# Designing a minibinder for the toxin RelE

The target is RelE, an addiction module toxin from Coriobacteriaceae. Its binding site is a helical surface with a nonpolar center and charged edges.

Target sequence: MAYKLEILESARRDEEDIVRYLARDAGSPAAALKFMDELDARAHSIQLSPFSRPLCLDASLAEAGYRSFAIMSYVVLYLVKEDTVYIARIFHQRQDYAGYVYVDESN

Starting minibinder, 65 residues: LNPIAKRYIRKVEEARTEEDLEQWVSIFIGMRRSQKANGHSDAEALESLQAMVAAVDRVARRRAQ

A model of the two together, with the target as the first chain:
């Protein structure tokens, strides 16, 4: 049986910002659409096999149980709790996203 | 352009606040996921997104005046 899938508000906001950036600022509606569709497909794949990805290399994220997958130039952080996969954040691969997640979560 | 997309474009043209205008991204994401489940084509989705972005740009320019 597949796990439940939940997209947290923080990840929804990250997704919206990325789609807006790709479609408007970067001038590529095609890239925006591709990002959305690949996110959905990969999130579904994770829902079926939540532990297929290793814990994050960052010690603080790993201790909190975060795993990740990549879509285009973006990294999606997710967490598995009980029977649910939580899509938590989406960052550009060049961001130091460990610091952002750790700081937000400790406050 | 499909009728659902035309309706959302009209709502964009009628946006009165920056908050209303910003909601279009979340609306489009929801619409695409619903339409994809119903078998709507990638070409239709691209056309709709292009039209919606054009409408957002028009409103943003108008509001900056």
């Amino acid at each position: 049986m597949a796990y439940k899938l939940e997209i947290l508000e923080s990840a929804r906001r990250d997704e919206e910002d990325i789609v807006r950036y790709l479609a408007r600022d970067a001038g590529s509606p095609a890239a925006a659409l591709k990002f959305m569709d690949e996110l959905d497909a990969r999130a579904h794949s994770i829902q079926l096999s939540p532990f297929s990805r290793p814990l994050c290399l960052d010690a603080s994220l790993a201790e909190a149980g975060y795993r990740s997958f990549a879509i285009m130039s973006y990294v999606v952080l997710y967490l598995v709790k009980e029977d649910t996969v939580y899509i938590a954040r989406i960052f550009h691969q060049r961001q130091d996203y460990a610091g952002y997640v750790y700081v937000d979560e400790s406050n | 352009l499909n009728p659902i997309a035309k309706r959302y474009i009209r709502k964009v043209e009628e946006a009165r606040t920056e908050e209303d205008l910003e909601q279009w991204v979340s609306i489009f994401i929801g619409m695409r996921r619903s339409q994809k489940a119903n078998g709507h084509s990638d070409a239709e989705a691209l056309e709709s997104l292009q039209a919606m972005v054009a409408a957002v740009d028009r409103v943003a320019r108008r509001r900056a005046q």

Target residues V19, A23, P29, A30, A32, L33 and M36 form the center. Around them lie the target's acidic E15, E16, D37 and D40 and basic R12, R20 and R24. The binder meets this surface with helices 2 and 3.

All structures and binding effects here are computed predictions, not laboratory measurements. Each trial changes the best design so far, called the reference, and is compared with it. Residues belong to the binder unless marked as the target's.

## Helix 2 and its neighbors

Q: Does V25->P leave the target bound more firmly than the starting reference does?

A: Yes, more firmly, the prediction says. V25, in helix 2, rests against target E16, V19 and R20. Proline loses touch with target V19, while F28 picks up target V19, A23 and A32. Elsewhere, K36 loses its salt bridge to target D37, and L49 leaves target A23 and P29. Proline restricts the backbone, so the benefit may come from reseating the helix. This variant becomes the reference.

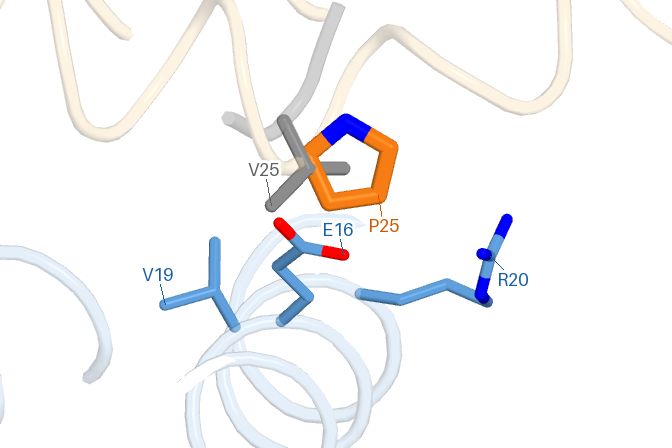
V25->P beside target E16, V19 and R20, with the old side chain gray, the new one orange and target residues blue. In every panel, a dashed line is a polar contact in that particular model; the description keeps to bonds found in a majority of the models.

Q: What is the expected affinity change for S26->N + I29->Y + L49->F?

A: A decrease, so the reference stays. In helix 2, N26 adds a hydrogen bond to target E16, but Y29 loses isoleucine's contact with target V19. In helix 3, F49 spreads onto target A23, P29 and A32, while F28 trades target V19, A23 and A32 for L33. The rings may compete for space, though no single change is isolated.

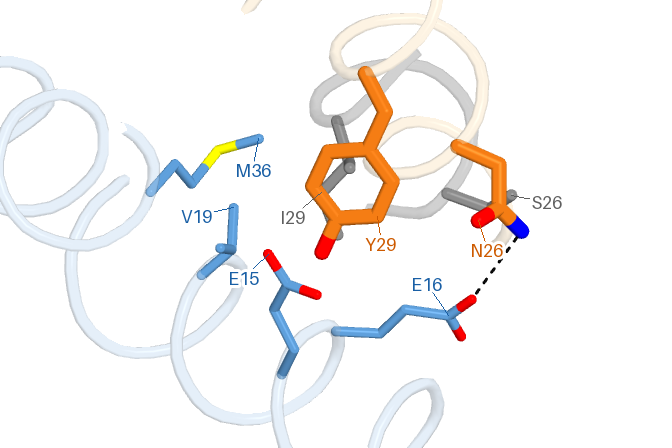
I29->Y and S26->N with target E15, E16, V19 and M36.

Q: Is F28->Q worse at binding than the reference?

A: No, it's predicted to be better. Phenylalanine covers target V19, A23, A32 and M36, of which polar glutamine keeps only M36. S26 now meets target E16 and L49 regains target P29, while I29 and R32 lose target M36. These contacts do not readily explain the gain. Q28 is carried forward.

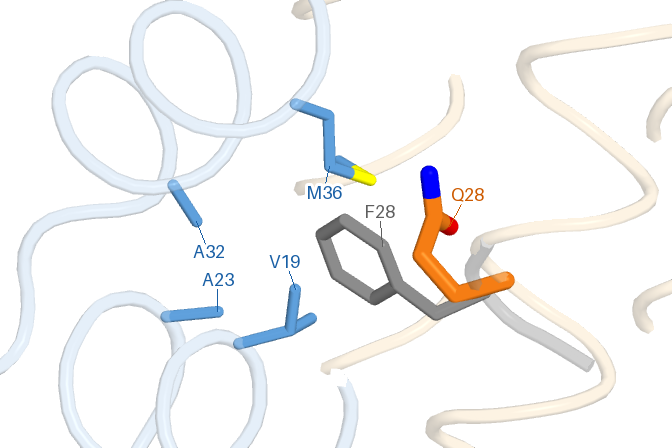
F28->Q with target V19, A23, A32 and M36.

Q: Is binding preserved with E22->D?

A: Yes, predicted binding is essentially preserved. This helix 2 position makes a backbone hydrogen bond to target R20, which survives shortening the side chain. The reference keeps E22.

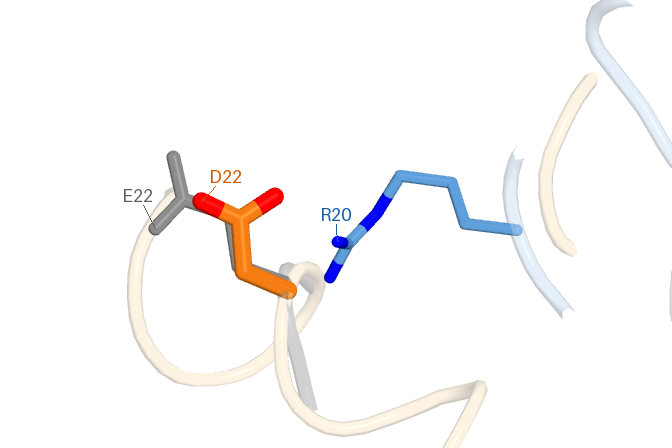
E22->D beside target R20.

## Helix 3 and the nonpolar center

Q: Does Q50->E hold the target more firmly than the reference does?

A: No, it is modelled as holding about as firmly. Both side chains lie against target P29 from helix 3. Their shapes are similar, and the new charge gains no salt bridge. Q50 stays.

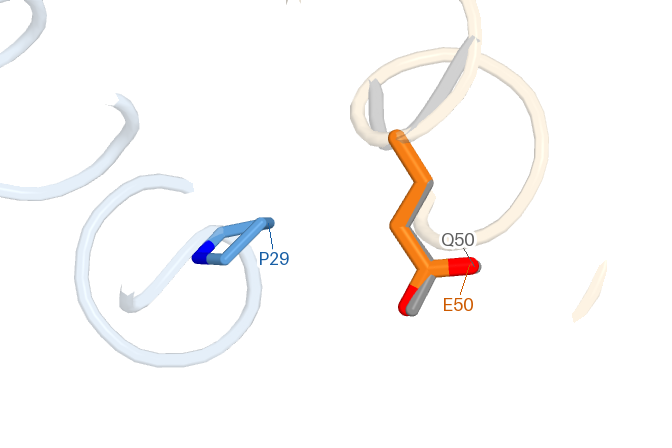
Q50->E beside target P29.

Q: How is affinity expected to shift with Q28->F + A45->I + L49->A?

A: It is expected to increase. The restored F28 reaches beyond target M36 to V19, A23, A32 and L33. In helix 3, I45 offers target L33 a larger nonpolar partner than alanine, while A49 keeps target L33 and releases P29. W24 gains target V19, and R32 gains target M36 and a salt bridge to target D40, which K36 loses.

A small residue at 49 may leave room for the ring, but the credit cannot be divided. All three changes enter the reference.

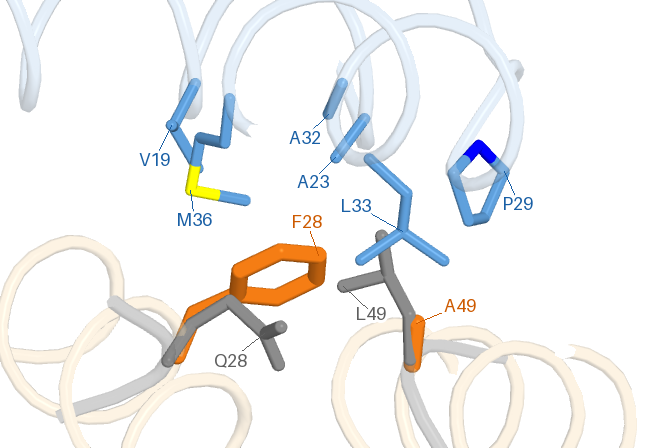
Q28->F and L49->A with target V19, A23, P29, A32, L33 and M36.

Q: Does A60->G bind worse than the reference?

A: No, they're comparable in the prediction. A60, in helix 3, only grazes target R24, so little seems lost when glycine makes no lasting contact. A60 stays.

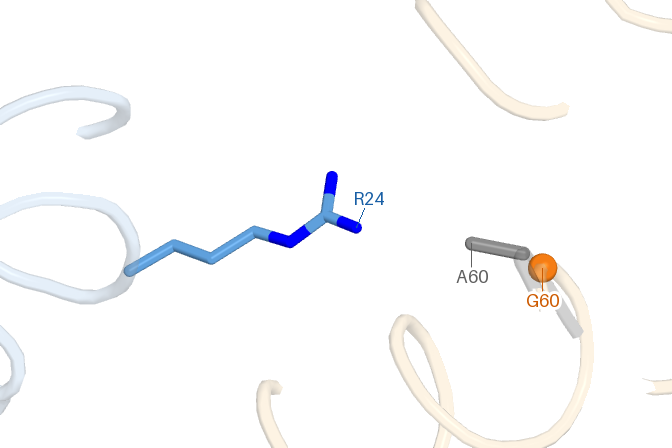
A60->G beside target R24.

## The edges of the site

Q: Does binding survive E22->I + I29->W + Q50->F?

A: No, predicted binding is greatly reduced. In the reference, E22 forms a salt bridge with target R20, I29 fits against target E15, E16 and V19, and Q50 touches target P29. The variant cannot be placed reliably, so its contacts are unknown. Losing the charge pair or crowding position 29 could be responsible. None of these changes is kept.

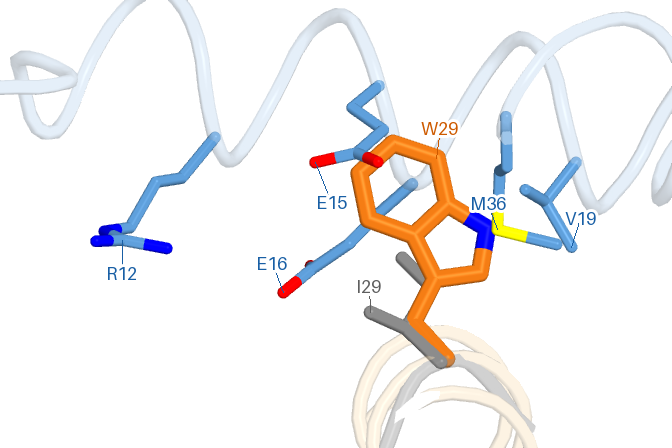
I29->W, overlaid on the earlier design's pose, with target R12, E15, E16, V19 and M36.

Q: Does D20->E + E22->D + S26->D tighten the grip on the target?

A: No, the computed grip is about as firm, and the reference stands. All three sit in helix 2. Position 20 has no stable target contact either way. D22 keeps the backbone hydrogen bond to target R20 but loses the salt bridge. D26 presses on target E16, which serine only brushes, and the like charges appear tolerated.

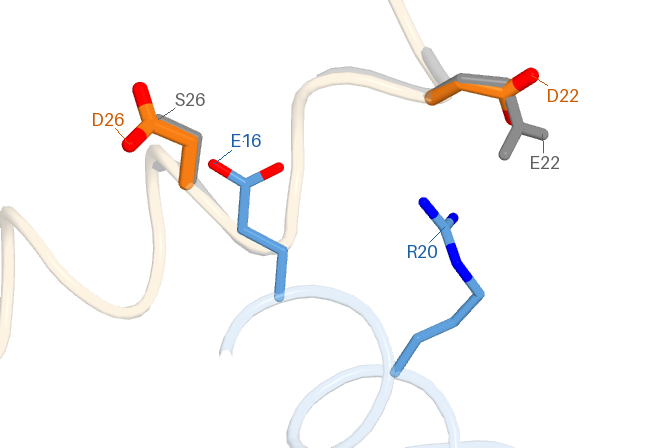
E22->D and S26->D with target E16 and R20.

Q: What affinity change is expected from L46->S?

A: None to speak of. L46, in helix 3, covers target P29, A30 and L33, whereas small, polar serine just skims target L33. That packing apparently contributes less than it suggests. L46 stays.

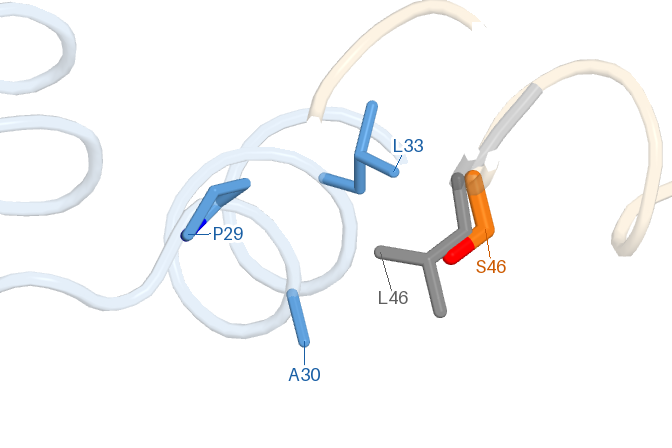
L46->S with target P29, A30 and L33.

Q: Is K6->R + E22->D + S26->R a poorer binder than the reference?

A: No, they're predicted to be comparable. Position 6, in helix 1, engages the target in neither form. R26 turns a glancing contact with target E16 into a salt bridge, while D22 gives up the bridge to target R20. The effects may cancel, or both may be small. The reference is unchanged.

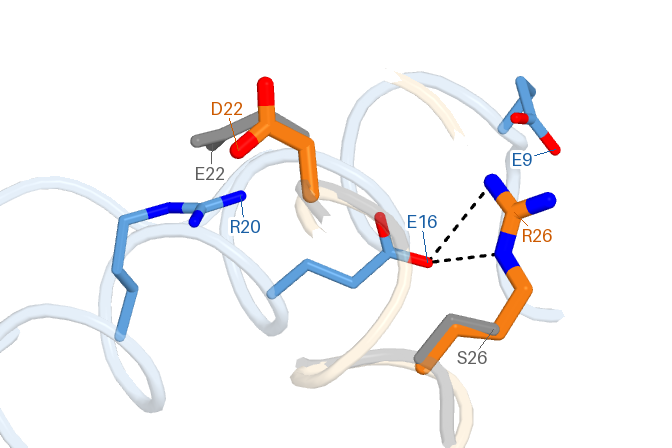
S26->R and E22->D with target E9, E16 and R20.

Q: Is binding maintained with N2->S + E22->D + D42->E?

A: Yes, modelled binding is essentially maintained. Loop position 2 has no lasting contact before or after, and D22 again loses the bridge to target R20. In helix 3, D42 sits near the like-charged target D37, while E42 makes no stable contact. Removing that possible repulsion brings no net gain here, so the reference stays.

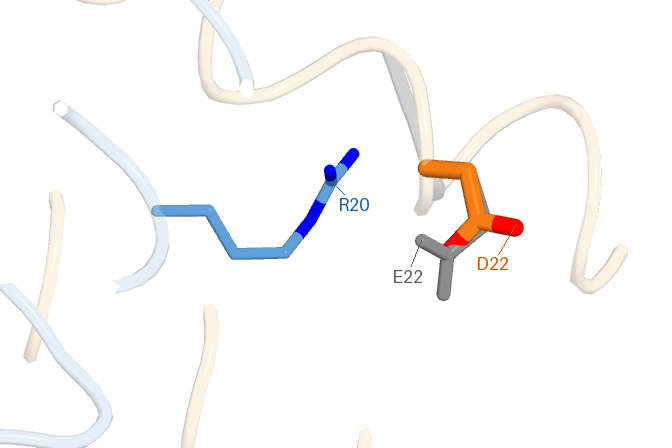
E22->D next to target R20.

## Side chains around target V19 and P29

Q: Does F28->L leave the target more firmly bound?

A: No, about as firmly, by prediction. The ring spans target V19, A23, A32, L33 and M36, while leucine only brushes target V19 and M36. W24 also loses target V19. The contacts do not explain why this costs so little. F28 stays.

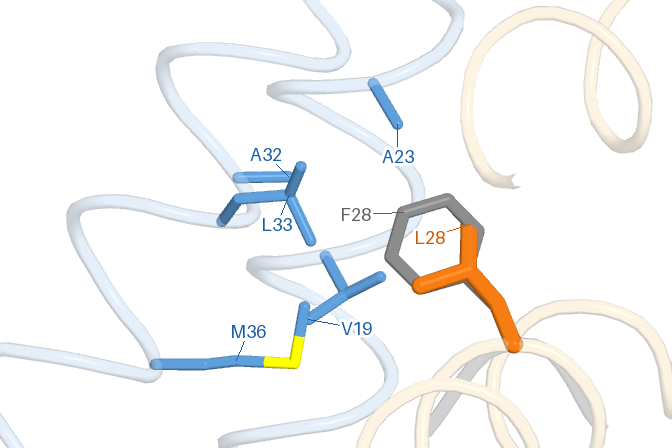
F28->L with target V19, A23, A32, L33 and M36.

Q: What does Q50->W do to the expected affinity?

A: Nothing of note. Tryptophan leans on target P29 just as glutamine does, and its extra bulk finds no new partner. Q50 remains.

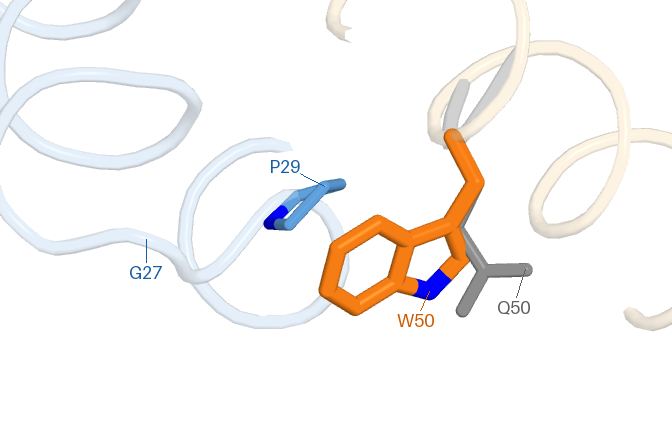
Q50->W with target G27 and P29.

Q: Is F28->I + I45->M + L46->M worse at binding than the reference?

A: Yes, it's predicted to be worse, and it is not kept. I28 reduces the ring's broad contact to a light touch on target V19. M45 scarcely reaches target L33, where isoleucine sits snugly, and M46 retains leucine's partners. W24 loses target V19 and E22 its hydrogen bond to target R20, though R32 adds packing against target D37.

Since leucine and glutamine at 28 also shed contacts without harm, lost ring packing is an incomplete explanation. Isoleucine's branching near the backbone, or the looser fit at 45, may matter.

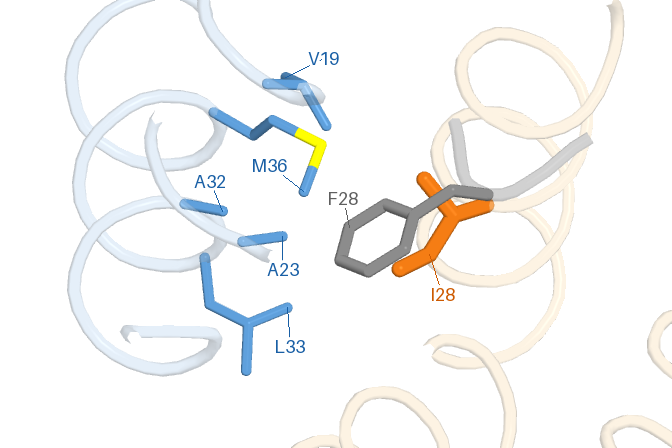
F28->I with target V19, A23, A32, L33 and M36.

Q: Is binding preserved with W24->Y + S26->Y + A49->Y?

A: No, it is predicted to fall sharply. In the reference, W24 in helix 2 lies across target V19, R20, A23 and R24, S26 grazes target E16, and A49 meets target L33. The variant has no trustworthy placement from which to read contacts. Crowding at 49 is plausible, but losing the tryptophan could also contribute. The reference stands.

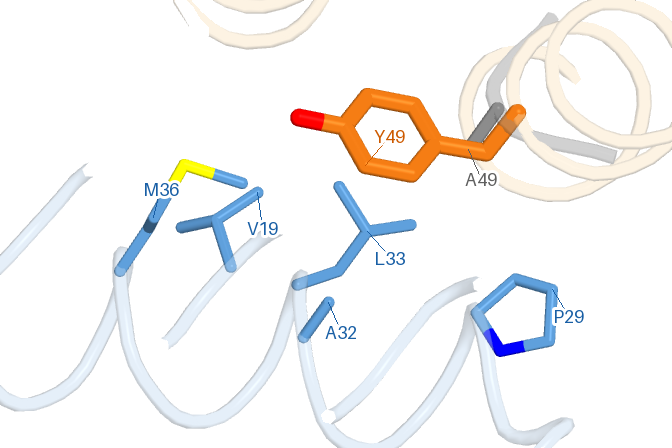
A49->Y with target V19, P29, A32, L33 and M36.

## What this target wants

The best design overall carries V25->P + A45->I + L49->A. It is predicted to bind far better than the start, with a confidently modelled interface.

Final sequence: LNPIAKRYIRKVEEARTEEDLEQWPSIFIGMRRSQKANGHSDAEILESAQAMVAAVDRVARRRAQ

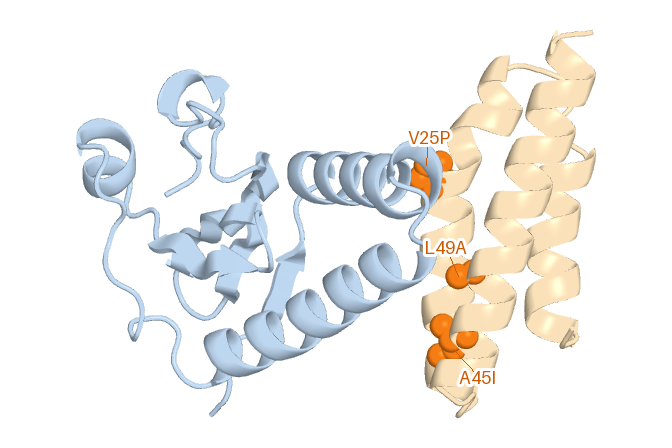
The final complex, with the target pale blue, the binder pale orange and side chains that differ from the start as orange spheres.

The predictions favor nonpolar coverage of the center: W24, F28 and I29 around target V19, and I45 and a small A49 against target L33. Proline at 25 helps on its own, whereas I45 and A49 are supported only as part of a combination. Position 28 need not be aromatic, since leucine is comparable and glutamine does better alongside A45 and L49.

At the edges, the modelled interface pairs opposite charges: E22 with target R20, D57 with target R24, R32 with target D37 and D40, and K36 with target D37. Of these positions only 22 is varied, and aspartate serves there even without the bridge. Positions 46, 50 and 60 tolerate the single changes tried.

The predictions argue against large aromatics at 29 and 49, and against I28 together with M45 and M46. Each warning comes from combined changes, so it marks a risk without identifying a single cause.